Scientist: The target is ribosomal protein L23 from Microsporidia: MPKYHPKERLLKKDKKPPKLIANRVLATDVILFGISNERSARLMEKDNTLTFRCRTESTKLDIKSAFIELYNHEVVKVNTVNTIKGYKKAYIRLKEEGAALKVANDAGII

The starting antibody Fv, numbered sequentially along each chain, is: VH: EVQLVESGGDLVKPGGSLKLSCAASRFIFSAMYMSWVRQTPDKRLEWVATIEYDGSKTYYPDSVKGRFTISRDNAKNTLYLQMSSLRSEDTAMYYCAREHERSFDYWGQGTSVTVSS VL: DVVMTQTPLSLPVSLGDQASISCRSSQSVLYINGDNLLHWYLQKPGQSPKVLMYKASIRASGVSDRFSGSGSGTDFTLKISRVEAEDLGVYFCSQSLDLPYTFGAGTKLELK

Colleague: All the structures and outcomes here are computed predictions, not laboratory measurements.

Scientist: After heavy Y33Q and light N33L, how well does the antibody bind?

Colleague: Probably far less well. Heavy Tyr33 in CDR-H1 lies against the target's Arg24, while light Asn33 in CDR-L1 only grazes target Leu26 and Thr28. The variant has no reliable placement. Losing the ring is the likelier cause, but neither substitution is isolated.

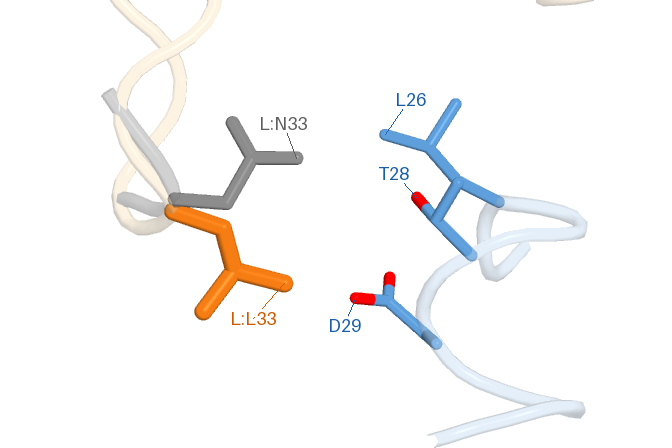
Light N33L, overlaid on the parent's pose near target Leu26, Thr28 and Asp29, with the old side chain gray, the new one orange and the target's residues blue. The close-ups each come from a single predicted structure, whose polar contacts are dashed; the text goes by what most predictions agree on, which may be fewer bonds.

Scientist: Should I expect heavy E99D with heavy H100Y to boost binding?

Colleague: No, expect a steep decline, with the pose left uncertain. In CDR-H3, Glu99 forms a salt bridge with target Arg24, and His100 brushes target Glu69. Aspartate keeps the charge but may fall short, or the larger tyrosine may crowd the loop.

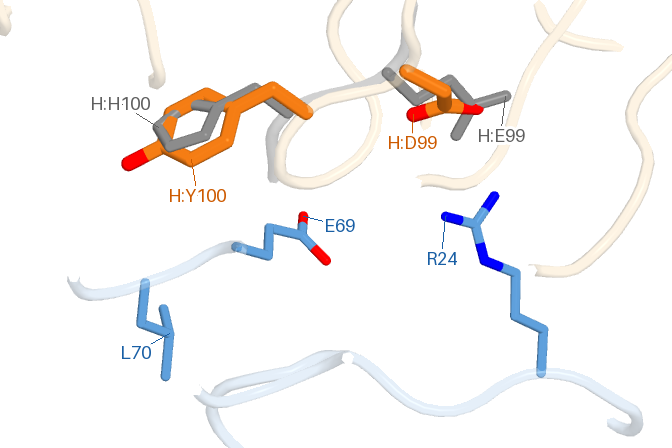
Heavy E99D and H100Y, overlaid on the parent's pose near target Arg24, Glu69 and Leu70.

Scientist: Is a variant with heavy T50S, heavy R102Y and light L97R stronger, weaker or unchanged?

Colleague: Much weaker in the prediction, with no dependable pose. Heavy Arg102 in CDR-H3 rests on target Ile21 and Leu26 and hydrogen-bonds to the Arg24 backbone. Heavy Thr50 just reaches target Arg24, and light Leu97 skims target Leu20 and Ile21. Tyrosine's bulk or a charge beside those hydrophobic residues could be responsible.

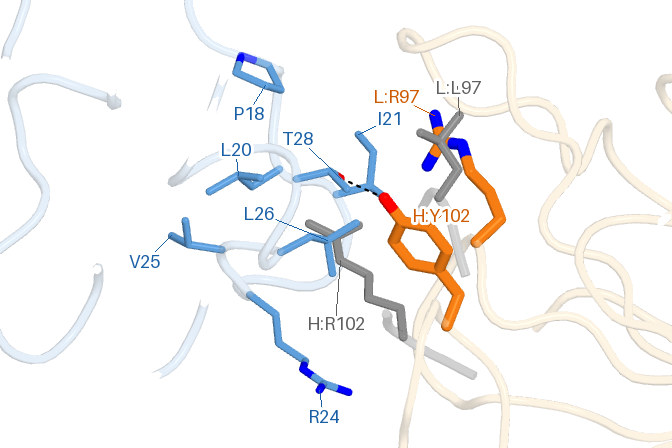
Heavy R102Y and light L97R near target Leu20, Ile21, Arg24 and Leu26.

Scientist: Does light D98E improve binding?

Colleague: No, it's predicted to be roughly neutral. This CDR-L3 residue trades faint contact with target Lys19 and Ile21 for faint contact with Lys19 and Leu20. A slightly longer acid at the rim seems to matter little, and the parent stays.

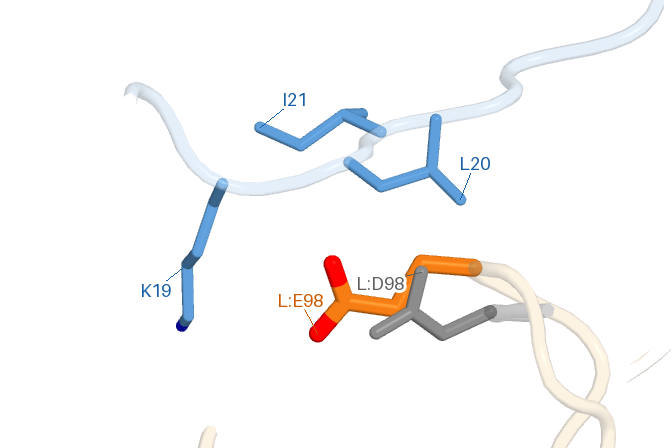
Light D98E beside target Lys19, Leu20 and Ile21.

Scientist: What do heavy Y33D and light Y31R do to the strength of the complex?

Colleague: They're predicted to weaken it greatly, and no clear pose emerges. Heavy Tyr33's ring no longer covers target Arg24. Light Tyr31 in CDR-L1, which leans on target Leu26 and Asp29 and hydrogen-bonds to the latter, is also gone. Both new charges complement their neighbours, so charge matching apparently isn't enough.

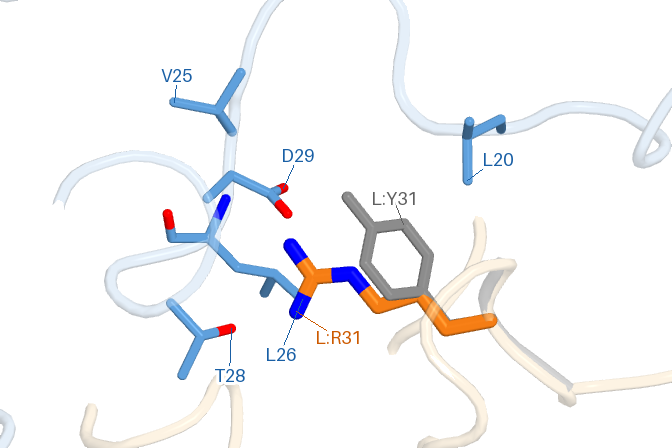
Light Y31R, overlaid on the parent's pose near target Leu26, Thr28 and Asp29.

Scientist: What do heavy I28V, heavy Y53S and light L97M do to affinity?

Colleague: They lower the predicted affinity sharply and leave the placement unresolved. Heavy Tyr53 in CDR-H2 lies along target Leu61, Asp62 and Ser65, hydrogen-bonding to Asp62, and serine can hardly span that helix surface. But heavy Ile28, against target Ile68 and Glu74, shrinks too, and the peripheral light Leu97 changes, so the cause is unsettled.

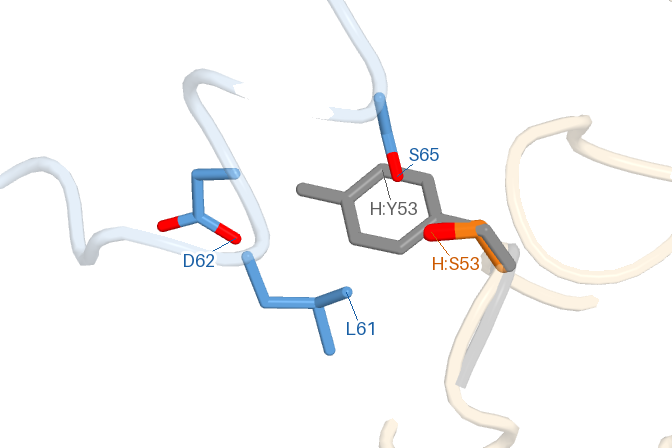
Heavy Y53S, overlaid on the parent's pose near target Leu61, Asp62 and Ser65.

Scientist: How well does the antibody bind after heavy R102N?

Colleague: Probably about as well as before. Asparagine gives up arginine's contacts with target Ile21 and Leu26 but still hydrogen-bonds to target Arg24, without placing a positive charge beside it. Light Tyr31 also picks up target Ile21. These effects may cancel, and the parent keeps Arg102.

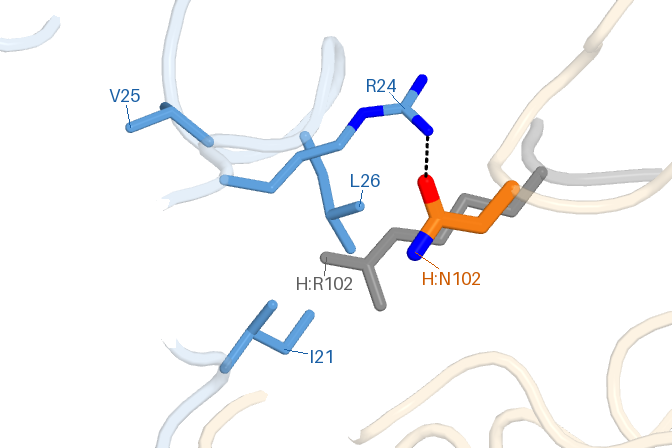
Heavy R102N near target Ile21, Arg24 and Leu26.

Scientist: Should I expect a boost from heavy Y33W?

Colleague: No, expect a decline. Tryptophan still lies against target Arg24, but heavy Asp54 loses target Leu61, while heavy Tyr53 gains a hydrogen bond to the backbone of target Asp62. The larger ring may nudge CDR-H2 into a poorer fit.

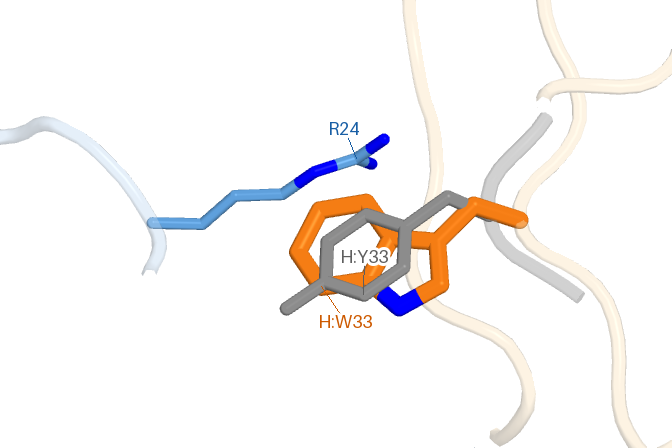
Heavy Y33W beside target Arg24.

Scientist: Where do heavy Y33R and heavy Y59I fall: stronger, weaker or no change?

Colleague: Far weaker, by prediction, and without a trustworthy pose. Both tyrosines, the second in CDR-H2, flank target Arg24. Aromatic rings suit arginine's flat, charged end, and this variant removes two while adding a potentially repulsive charge.

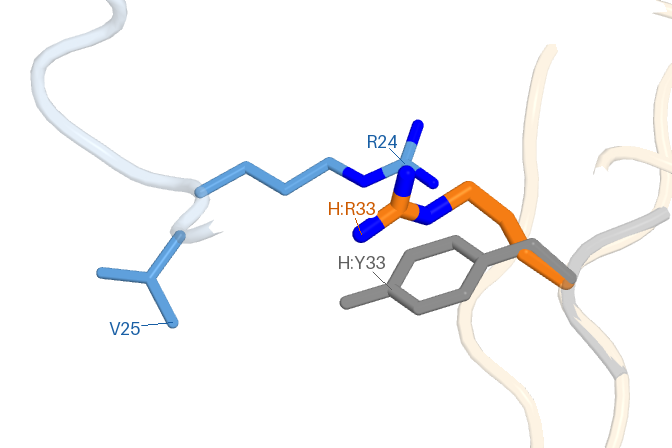
Heavy Y33R, overlaid on the parent's pose near target Arg24 and Val25.

Scientist: Do heavy I28H, heavy Y53I and light Y31L improve binding?

Colleague: No, they're expected to make it much worse, and the antibody finds no settled position. Neither isoleucine nor leucine can supply the tyrosines' hydrogen bonds to target Asp62 and Asp29, and histidine puts a polar ring by target Ile68. Any of these could contribute.

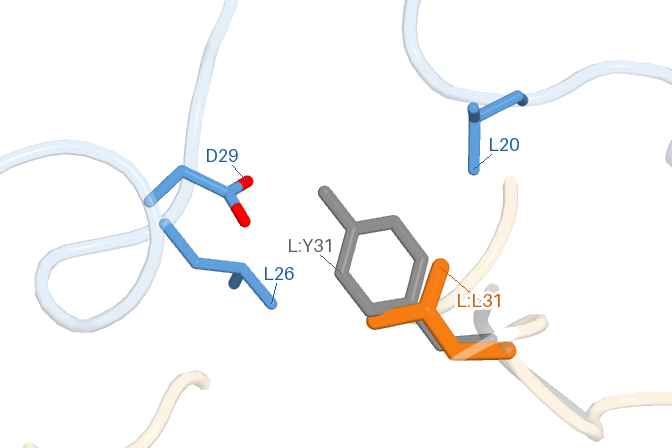
Light Y31L, overlaid on the parent's pose near target Leu20, Leu26 and Asp29.

Scientist: What does heavy Y53L alone do to the complex?

Colleague: It weakens the modelled complex severely, leaving no reliable pose. Leucine is hydrophobic but has neither tyrosine's flat face for target Leu61 and Ser65 nor its hydroxyl for Asp62. That suggests the ring, the hydroxyl or both are needed, consistent with the serine and isoleucine variants.

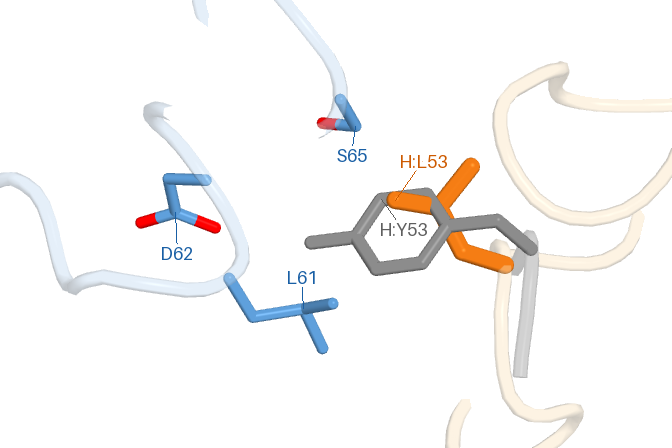
Heavy Y53L near target Leu61, Asp62 and Ser65.

Scientist: How do heavy A31K, heavy H100T and light D98E affect affinity?

Colleague: Predicted affinity drops steeply, and the pose becomes uncertain. Heavy Ala31 in CDR-H1 nestles against target Ser65 and Ile68, where lysine may not fit. Light D98E is neutral alone, but replacing heavy His100, at the edge of target Glu69, could also matter.

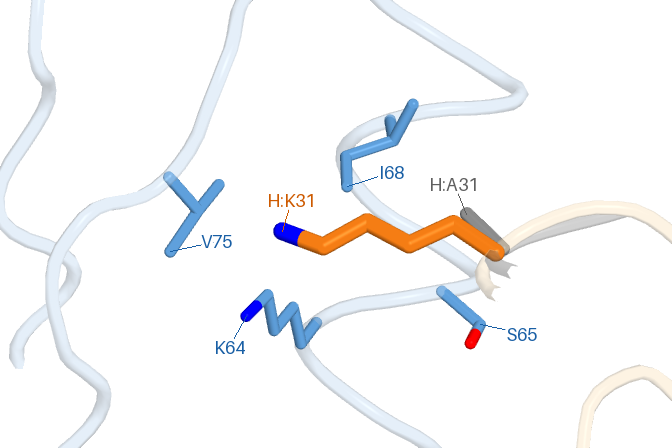
Heavy A31K, overlaid on the parent's pose near target Lys64, Ser65 and Ile68.

Scientist: After heavy Y33R alone, how well does it bind?

Colleague: Probably far less well, with no convincing placement. This substitution is enough for the loss even with heavy Tyr59 intact. It presumably replaces a favorable ring contact on target Arg24 with repulsion.

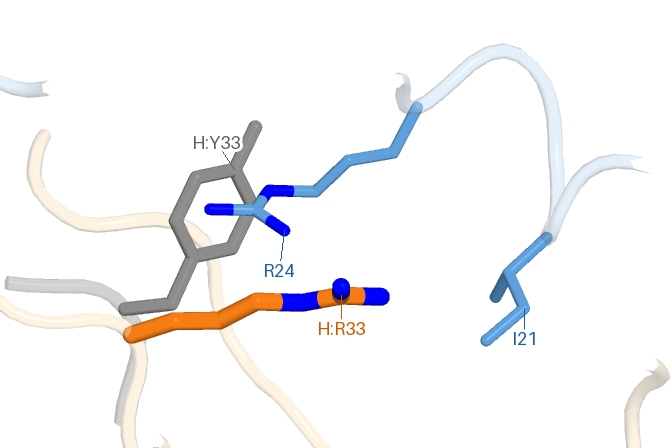
Heavy Y33R near target Ile21 and Arg24.

Scientist: Should I expect light Y101F to boost binding?

Colleague: Yes, a boost is likely. This CDR-L3 residue loses its hydrogen bond to target Arg24 and now only grazes it, while heavy Glu101 gains contact with target Leu70. Removing the hydroxyl may let the loops settle better, though the contacts don't fully explain the gain. This variant becomes the parent.

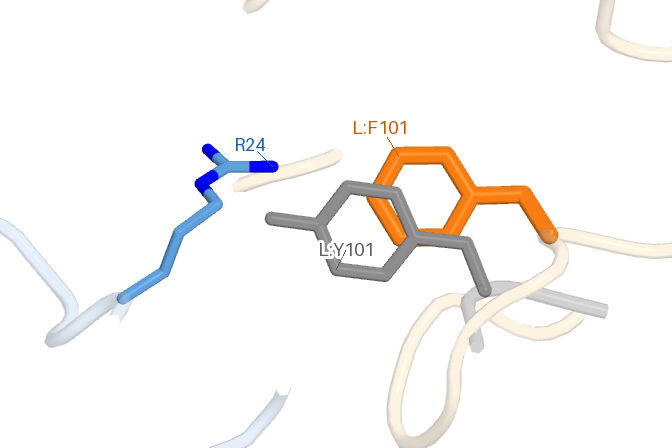
Light Y101F beside target Arg24.

Scientist: Do heavy Y33H and light Y31S make that parent stronger, weaker or no different?

Colleague: Much weaker in the prediction, with the pose unresolved. Histidine offers target Arg24 a smaller, more polar ring. Serine is probably too short to replace light Tyr31, which in this parent touches target Pro18 as well as Leu26 and Asp29. Their effects can't be separated.

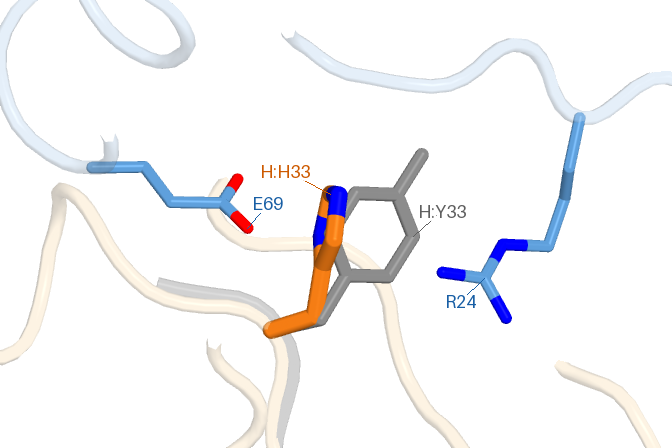
Heavy Y33H, overlaid on the parent's pose near target Arg24 and Glu69.

Scientist: Do heavy M32R, heavy E52K and light D98E improve binding?

Colleague: Yes, the predicted gain is large. In CDR-H2, Glu52 sits close to the like charge of target Asp62, whereas Lys52 forms a salt bridge with it. Heavy Arg32 in CDR-H1 keeps methionine's contact with target Glu69 and adds a complementary charge. Light Glu98 now rests against target Lys19. The charge reversal is a plausible driver but isn't isolated. All three carry forward.

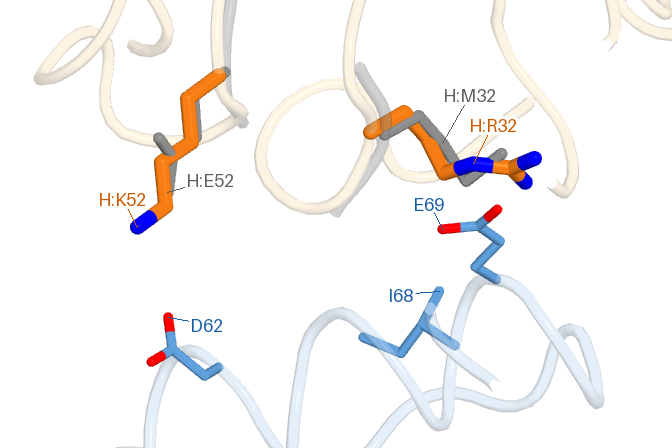
Heavy M32R and E52K near target Asp62, Ile68 and Glu69.

Scientist: What do light N33Y and light L99F do to the strength of the complex?

Colleague: They're predicted to weaken it. Light Asn33 brushes target Arg9, Leu26 and Thr28, while tyrosine presses against Leu10 and Asp29. In CDR-L3, Phe99 contacts target Ile21 just as leucine does. The contacts don't explain the decline, and the parent stays.

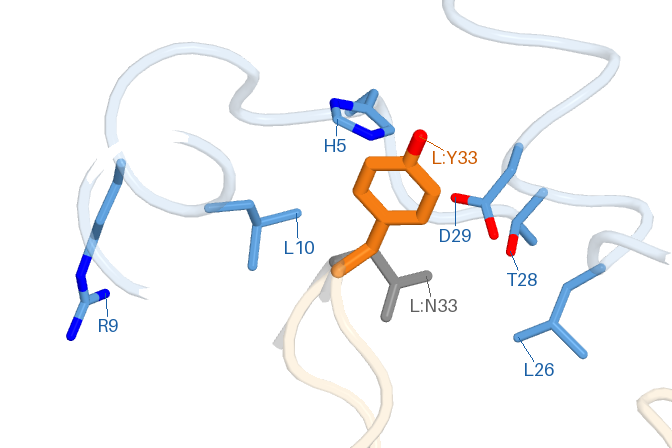
Light N33Y near target Arg9, Leu10, Leu26, Thr28 and Asp29.

Scientist: What do heavy K57F and heavy E101M do to affinity?

Colleague: They raise the predicted affinity. In CDR-H2, Lys57 has no steady partner, whereas phenylalanine meets target Asn23. In CDR-H3, Met101 keeps the backbone hydrogen bond to target Glu69 and trades contact with Leu70 for Leu26 and Thr28, which plausibly suit an uncharged chain. Heavy Tyr59 gains a hydrogen bond to the backbone of target Ala22, while heavy Arg102 loses its own to Arg24. Both substitutions are kept, though neither can be credited alone.

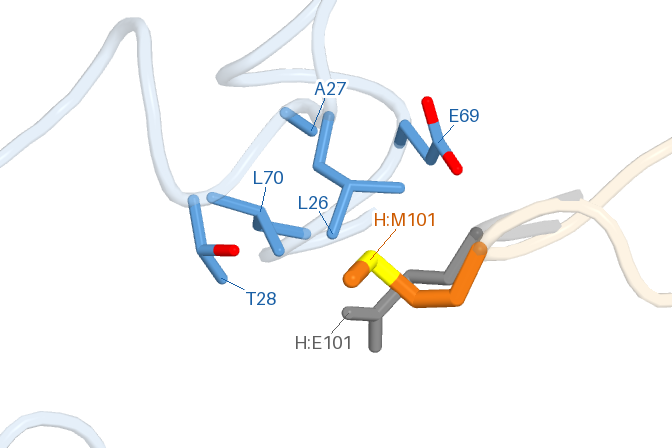
Heavy E101M near target Leu26, Thr28, Glu69 and Leu70.

Scientist: Which design is best overall?

Colleague: That one, with a confidently modelled interface and far better predicted binding than the start. It carries heavy M32R, E52K, K57F and E101M, plus light D98E and Y101F.

Its sequence is: VH: EVQLVESGGDLVKPGGSLKLSCAASRFIFSARYMSWVRQTPDKRLEWVATIKYDGSFTYYPDSVKGRFTISRDNAKNTLYLQMSSLRSEDTAMYYCAREHMRSFDYWGQGTSVTVSS VL: DVVMTQTPLSLPVSLGDQASISCRSSQSVLYINGDNLLHWYLQKPGQSPKVLMYKASIRASGVSDRFSGSGSGTDFTLKISRVEAEDLGVYFCSQSLELPFTFGAGTKLELK

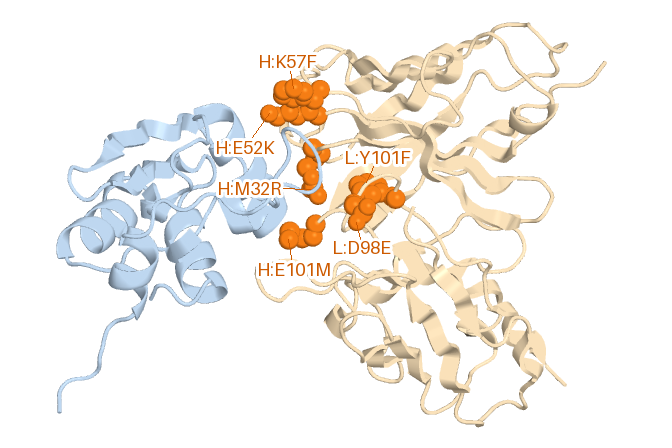
The whole final complex, with the target pale blue, the binder pale orange and side chains that differ from the start as orange spheres.

Scientist: So what does this target want from a binder?

Colleague: The predictions favor tyrosine at heavy 33 against target Arg24, and at heavy 53 against target Leu61, Asp62 and Ser65. Single substitutions support both. They also favor keeping heavy Glu99 for its salt bridge to Arg24, light Tyr31 by target Leu26 and Asp29, and the small heavy Ala31 against the helix, though these change only in combinations.

Also from combinations, they favor positive side chains at heavy 52 and 32, facing target Asp62 and Glu69, and hydrophobic ones at heavy 57 and 101, facing target Asn23 and Leu26. Light 101 does better with phenylalanine than tyrosine. Heavy 102 accepts arginine or asparagine, and light 98 either acid.

They argue against a positive charge or a larger ring at heavy 33, an aliphatic side chain at heavy 53, and enlarging light 33 and 99 together.